# Side-chain recognition between a minibinder and Maturase K

Target, Maturase K from Rotaria: MSYLYPYEWKCYNKITNNFPDGLFKCVYEVSLFDERPFEHEFFLQIAQSFPFMKKLTITNRNAQMNKRRRKSKSDDENLSIINYYHLTELRFFRAHENYLEEFLLHTKTCLLNNVYLFVDRELLEKVTDNFTRDVTRFNCSKIIYCYSKYNVQFEKHIKDYFFHRDMRSWFT

Starting minibinder: PPILRGEPPGSNSKTIVKLRFPSGEKLSEEDREEIKEFFREQGFSEEFIEAFERASKSDLPFFIVELNFPKR

Predicted complex (target, then binder):
């Protein structure tokens, strides 16, 4: 485990920790793909490396390892909250639910702006417990949900879960 | 939009980072040179770095750089 973590982070550490903050201040759009888990600390490094990022796309099918080991140790209570000062668009393609949850939990992520969220309804339903979960409600209140299906109707309580009841098709 | 693809040596990387860069006046000379030096430190080829410089100075509104990072 320990050798794997230093090995995995070499390039990311050079992006975030070995250069002045804002090396990529000119970059507003970032897309991330990996087959190995993106842990919470990785997203902290992304936020620091791309301080003006407006659009983020995440593709990763594999669960976070810290989630699977959580019951052996209560580490999640000490995680820093990651601030995204300029993020306005968040996209999940072929992504494990842990990554959607990373952004929807106000205990892990602070969204400073309203965010257009592109994600499959099934994944969003799972993470929000069918739009009833209170710990995801706060961040969802800043979110405009952009759904993938044509001509979808949403119940009032679902619309109330999101920013100003605003929900949009991907096709608008 | 043009996509520039770069890998440092020894990579069978599964980590892919796509970055959208502005070109021309929107990318300062200081930022350009700092980013080029970062690419050199990571071991990207001189061909890639020259392509980055050409794209960054072009009339295009933006270009995309796809980085394939080694060993995670």
């Amino acid at each position: 485990m320990s050798y794997l973590y230093p090995y995995e982070w070499k390039c990311y550490n050079k992006i975030t920790n070995n250069f002045p903050d804002g090396l990529f201040k000119c970059v507003y759009e970032v897309s991330l793909f990996d087959e190995r888990p993106f842990e919470h600390e990785f997203f902290l490094q992304i936020a620091q490396s791309f301080p003006f990022m407006k659009k983020l796309t995440i593709t990763n099918r594999n669960a976070q390892m810290n989630k699977r080991r959580r019951k052996s140790k209560s580490d999640d209570e000490n995680l820093s909250i990651i601030n995204y000062y300029h993020l306005t668009e968040l996209r999940f393609f072929r992504a494990h639910e842990n990554y959607l949850e990373e952004f929807l939990l106000h205990t892990k992520t602070c969204l400073l702006n309203n965010v257009y969220l592109f994600v499959d309804r099934e994944l969003l339903e799972k993470v929000t417990d069918n739009f009833t979960r209170d710990v995801t409600r706060f961040n969802c209140s800043k979110i405009i949900y952009c759904y993938s299906k044509y001509n979808v109707q949403f119940e009032k309580h679902i619309k109330d879960y999101f920013f100003h009841r605003d929900m949009r098709s991907w096709f608008t | 939009p043009p996509i520039l693809r770069g890998e440092p040596p020894g990579s069978n990387s599964k980590t892919i980072v796509k970055l959208r860069f502005p070109s021309g006046e929107k990318l300062s000379e200081e930022d350009r040179e700092e980013i080029k030096e970062f690419f050199r430190e990571q071991g990207f080829s001189e061909e890639f770095i020259e392509a980055f410089e050409r794209a960054s100075k072009s009339d295009l509104p933006f270009f995309i750089v796809e980085l394939n990072f080694p060993k995670r």

All structures and binding effects described here were predicted by computation, and none was measured.

## The binder's tail and pairing strand

The first variant carried R72L at the binder's C-terminus, where the arginine lay against target R36, another positive residue. It was predicted to bind about as well as the starting design, which remained the reference, meaning the best design so far. The binder shifted, and the leucine only grazed target C11. Removing the apparent charge repulsion brought no net benefit.

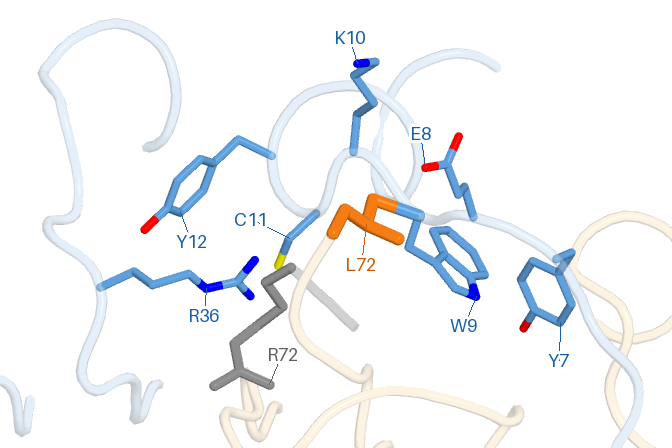
R72L near target C11 and R36, with the old side chain in gray, the new one in orange and target residues in blue. Only one of the repeated predictions is pictured each time, with dashes for its possible hydrogen bonds; the text goes by what most predictions agree on, which may be fewer bonds.

L19F/P22N altered the binder's second strand, which paired with a strand of the target. Binder L19 had nestled among target F24, V27, V30 and F50, while P22 rested on target C26. By the score, this variant was far inferior. In a shifted pose, the phenylalanine reached only V27 and the asparagine had no stable partner. The ring may have fitted the hydrophobic cluster poorly, although the loss of proline could also have mattered.

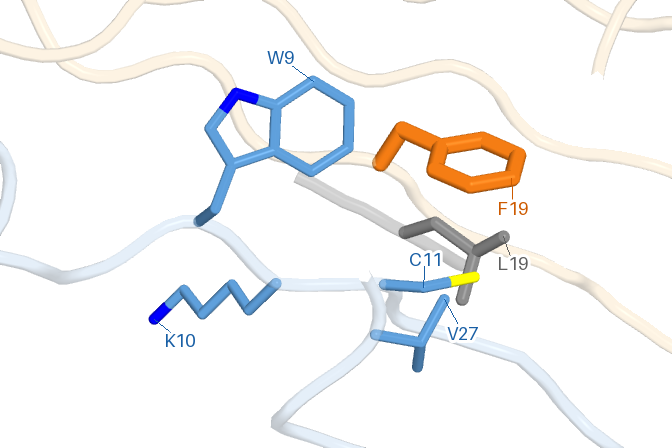
L19F with target W9, K10, C11 and V27, the old binder superimposed on the new pose.

In K18T/K26N, two binder lysines gave way to smaller, neutral residues. K18 had touched target S31 and shared a backbone hydrogen bond with it, whereas K26, in a loop, had no lasting contact. The variant was predicted to bind better and became the reference. Threonine kept the backbone bond. As the pose shifted, binder T15, F38 and Q42 gained contacts with target N18, G22 and P20, respectively, while some contacts with target C11, I15 and L23 lapsed. Threonine's preference for strands may have helped, but neither substitution was tested alone.

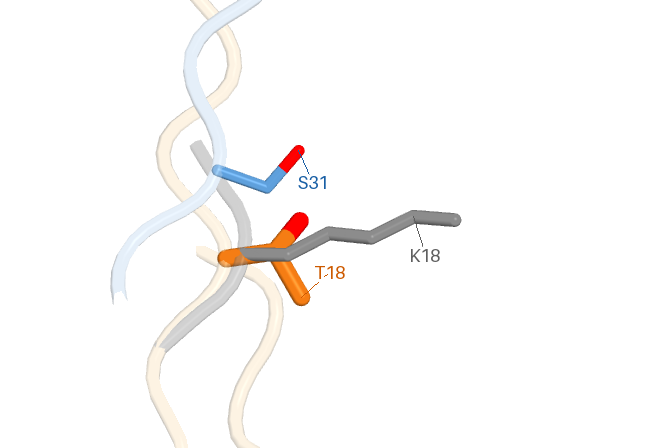
K18T beside target S31.

R72N changed the terminal arginine, which now lay against target N18 and hydrogen-bonded to it through the backbone. Predicted binding was essentially unchanged, and the reference was kept. The asparagine made no persistent contact, suggesting, as the leucine had, that this position contributed little.

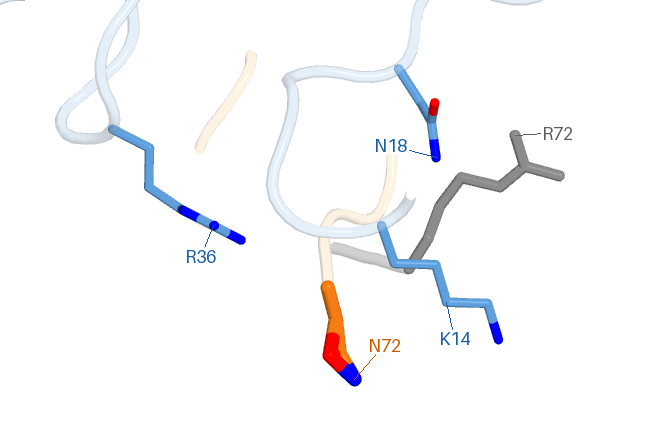
R72N with target K14, N18 and R36.

I16F/P22L placed larger side chains toward both ends of the pairing strand. Binder I16 had met target F33 through backbone pairing and close contact, and P22 had touched target C26. The pair was predicted to bind far worse. Phenylalanine preserved the F33 interactions, and leucine added a backbone bond to C26 and a contact with target Y28, though binder L19 lost target F24. These contacts did not readily explain so large a decline.

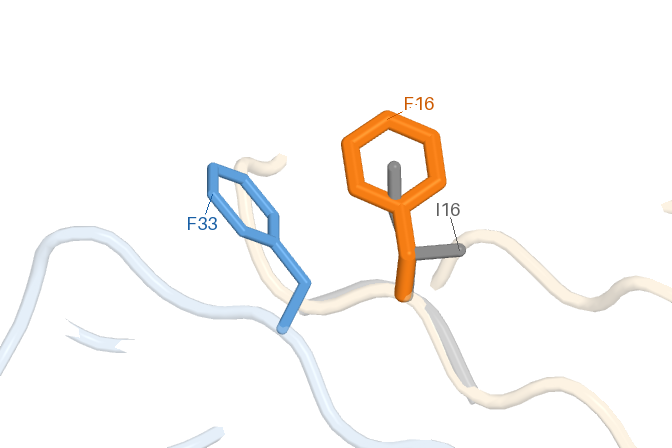
I16F beside target F33.

L19K/R72V put a charge in place of the leucine amid target F24, V27, V30 and F50, and replaced the arginine beside target N18. The result was far inferior by the score, and the binder could not be placed reliably on the target. Since position 72 had tolerated other residues, the likelier cause was the cost of burying lysine among nonpolar side chains.

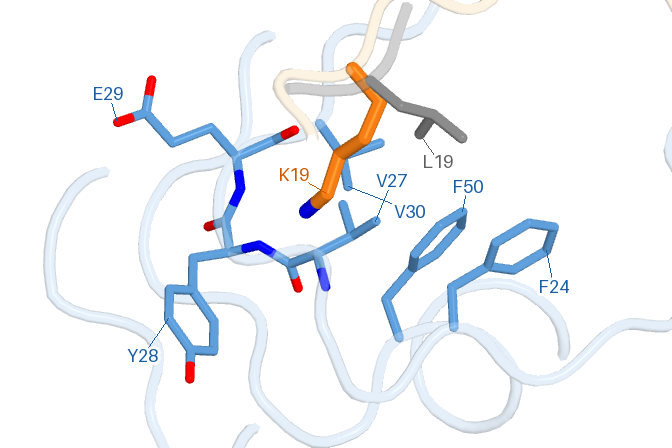
L19K superimposed on the earlier pose, among target F24, V27, V30 and F50.

## The flanks of the paired strands

Q42L/K71D combined a helix substitution, where binder Q42 touched target P20, with one in the tail, where K71 lay against target R36. It was predicted to bind worse. Leucine retained the P20 contact and aspartate formed a salt bridge with R36, while binder L19 lost touch with target F24. An attractive new charge pair thus did not ensure a net gain, and the responsible substitution remained unclear.

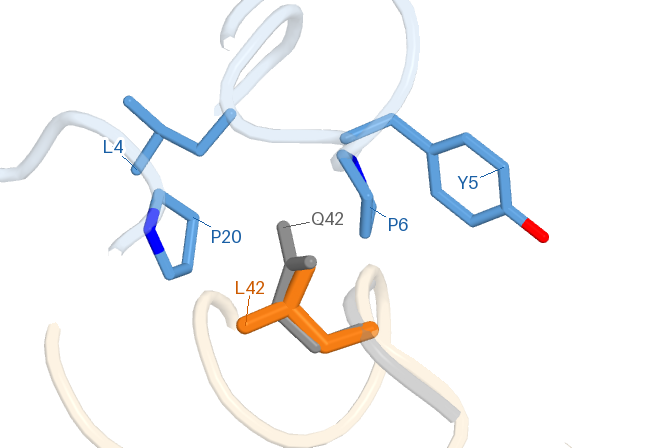
Q42L with target L4, Y5, P6 and P20, the old binder superimposed on the new pose.

L27I/F62D changed a binder loop residue that touched target C26 and a third-strand residue with no regular partner. Superior by the score, it became the reference. Isoleucine stayed against C26, and aspartate brushed target Y28. Binder R20 and P22 now also reached Y28, with R20 forming a backbone hydrogen bond to it. The extended strand pairing plausibly accounted for the gain, though the credit could not be divided between the substitutions.

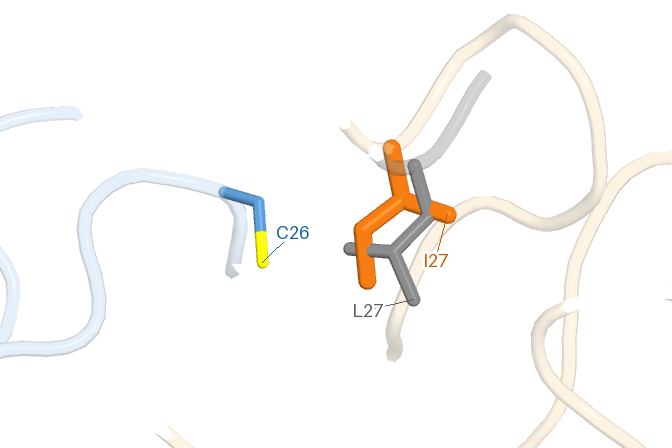
L27I beside target C26.

The next variant, I16E/K71G, replaced the isoleucine paired with target F33 and a tail lysine that had no stable contact in this reference. It was predicted to bind neither better nor worse and was not retained. Glutamate maintained both the backbone bond and the contact with F33, while glycine skimmed target N18 and R36. Position 16 seemed to depend more on its backbone than on a hydrophobic side chain.

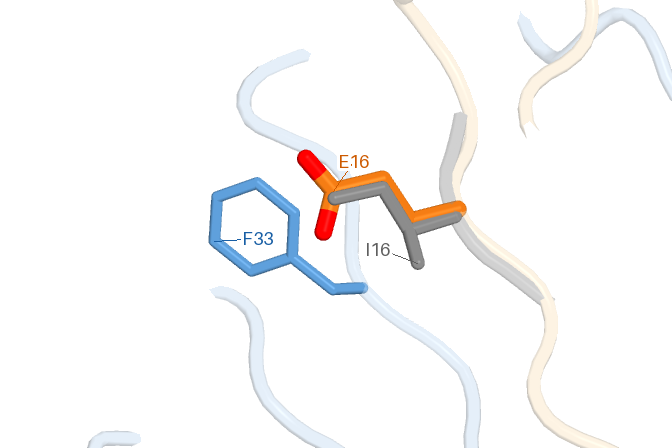
I16E beside target F33.

R20K/F69Q involved two well-connected binder residues. R20 had paired with the backbone of target Y28 and E29 and formed a salt bridge with E29, while F69 lay across target N18, F19 and P20. This combination was inferior by the score. Lysine kept the backbone bonds but not the salt bridge. The pose shifted, glutamine met target I15 instead, and binder Q42 lost target P20. Either arginine's longer reach or the aromatic cover over the target loop may have been missed.

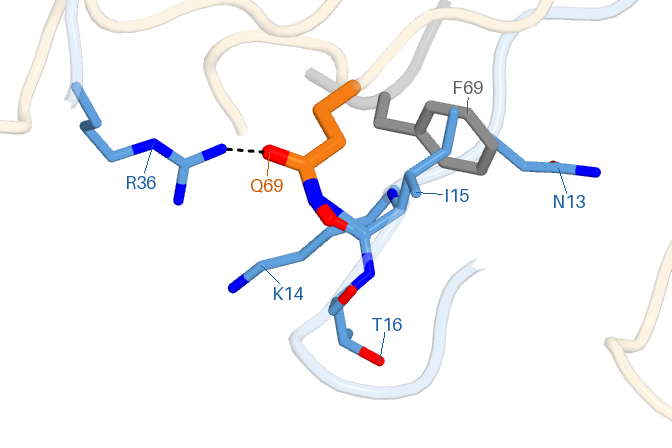
F69Q with target N13, K14, I15 and T16, the old binder superimposed on the new pose.

## The strand's middle and the neighboring helix

V17E stood alone, replacing a binder valine that touched target F19 and L32. The variant was predicted to bind far worse, and no dependable bound arrangement emerged. Side chains alternate direction along a strand, which probably explained the contrast with position 16: a glutamate at 17 would face hydrophobic partners offering no compensation for its lost water.

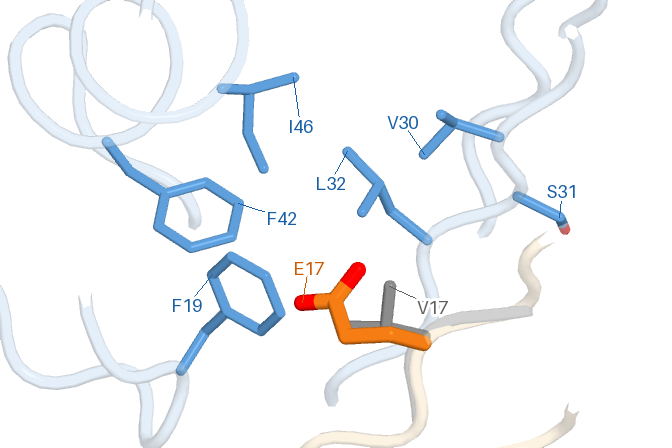
V17E superimposed on the earlier pose, near target F19, V30, L32, F42 and I46.

In the binder's first helix, D31L replaced an aspartate in light contact with target K25 and C26. It proved inferior by the score. Leucine settled against C26, but binder R20 and P22 lost their contacts with target Y28, including the backbone bond. Closer local packing appeared to come at the expense of strand pairing.

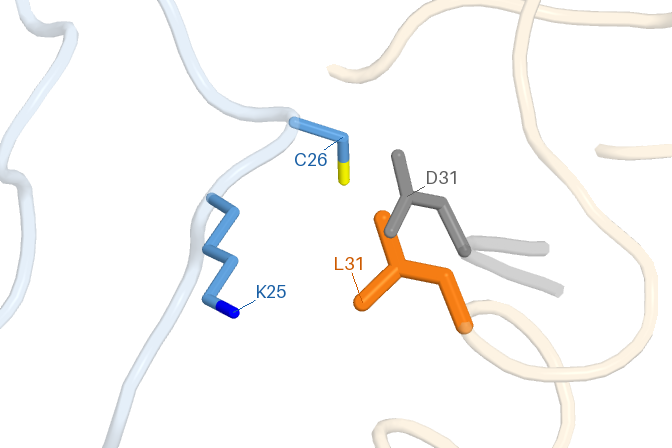
D31L beside target K25 and C26.

L19R/F38V changed both strand and helix. Binder L19 had occupied the cluster of target F24, V27, V30 and F50, and F38 had covered target P20, D21, G22 and F24. The variant was predicted to bind much worse, with no trustworthy pose. A buried charge and the loss of a broad aromatic surface were both plausible causes.

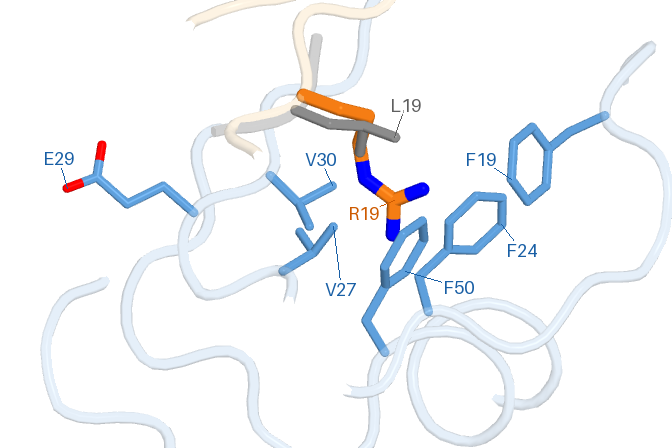
L19R superimposed on the earlier pose, with target F19, F24, V27, V30 and F50.

L19T/F21L introduced smaller side chains at that same cluster and at binder F21, which had touched target C26 and V27. It was far inferior by the score, and its placement on the target was uncertain. No charge had been added, so the likely problem was incomplete filling of the hydrophobic surface at one or both positions.

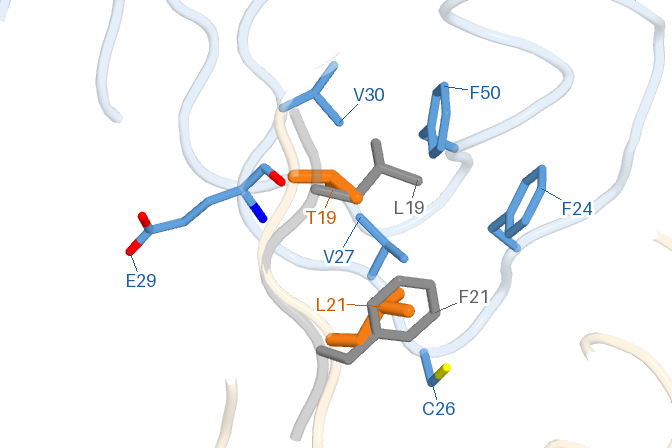
L19T/F21L superimposed on the earlier pose, with target F24, C26, V27, V30 and F50.

## The polar rim

N12D/E34L altered a binder loop asparagine with no consistent contact and a helix glutamate that grazed target K25. The score left it about level with the reference, which was kept. Aspartate remained unengaged, while leucine met target L23. That hydrophobic contact was perhaps too peripheral to matter.

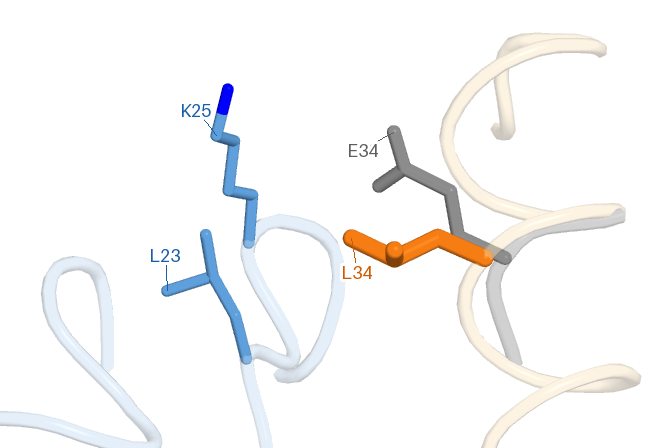
E34L with target L23 and K25.

K71H exchanged only the tail lysine, which lacked a stable partner. This variant was predicted to bind better and took over as the reference. Histidine hydrogen-bonded to target D34 and R36 and lay against R36. Its ring, usually neutral and able to donate and accept hydrogen bonds, probably suited these oppositely charged neighbors in a way that lysine, aspartate and glycine could not.

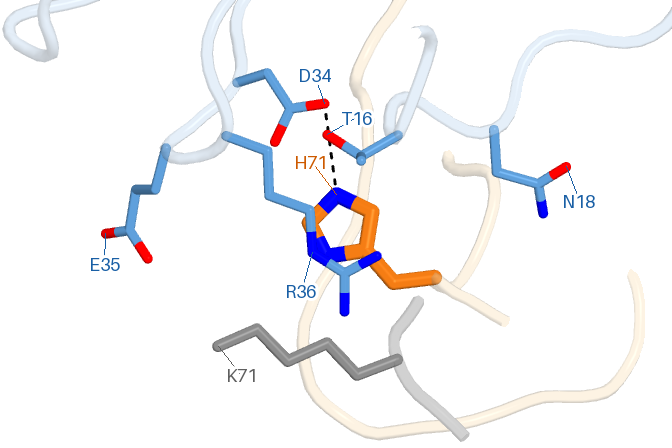
K71H near target N18, D34, E35 and R36.

D31E lengthened the binder aspartate that now formed a salt bridge with target K25. Predicted binding stayed about the same, so the reference stood. Glutamate leaned on target C26 instead, and binder L19 lost target F24 without evident cost. Compared with D31L, this suggested that the position accommodated either acid more readily than leucine.

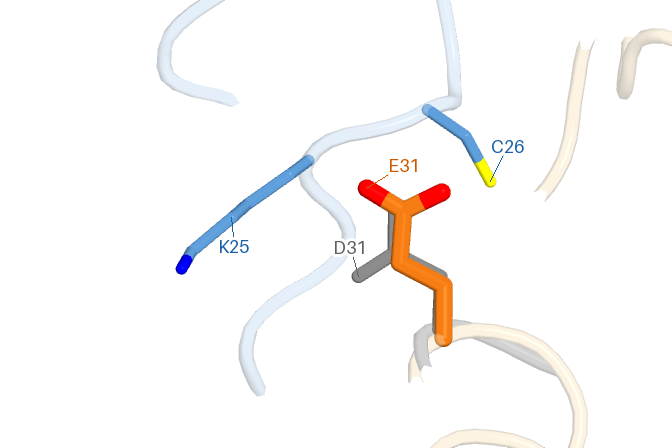
D31E beside target K25 and C26.

## The interface as a whole

The best design carried K18T/K26N/L27I/F62D/K71H. It was predicted to bind far better than the starting design, with a confidently modelled interface.

Its sequence: PPILRGEPPGSNSKTIVTLRFPSGENISEEDREEIKEFFREQGFSEEFIEAFERASKSDLPDFIVELNFPHR

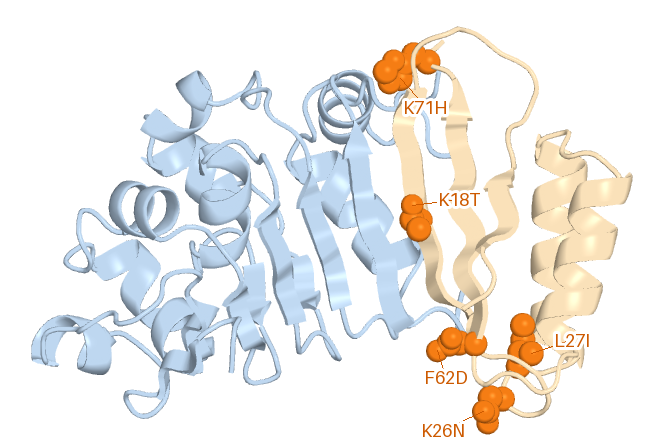
The final complex, with the target in pale blue, the binder in pale orange and side chains that differ from the start as orange spheres.

The predictions favored a binder strand whose backbone at positions 16, 18 and 20 paired with target F33, S31, E29 and Y28. Between and beside these, binder V17, L19 and F21 presented nonpolar side chains to target F19, F24, C26, V27, V30, L32 and F50. Aromatic binder F38 and F69 covered the loop around target P20, while binder P22 and I27 met target C26. The favored polar partners were binder R20 for target E29, D31 for target K25, D62 for target Y28, and H71 for target D34 and R36. Among the retained substitutions, only K71H showed its benefit alone.

The predictions disfavored glutamate at binder position 17 and leucine at 31. Every variant replacing binder L19, R20, F21, P22, F38, Q42 or F69 also fared worse, although always with a second substitution present. Binder positions 12, 34 and 72 appeared permissive. Overall, the predictions favored refining the rim while keeping charged, oversized or undersized side chains out of the hydrophobic center.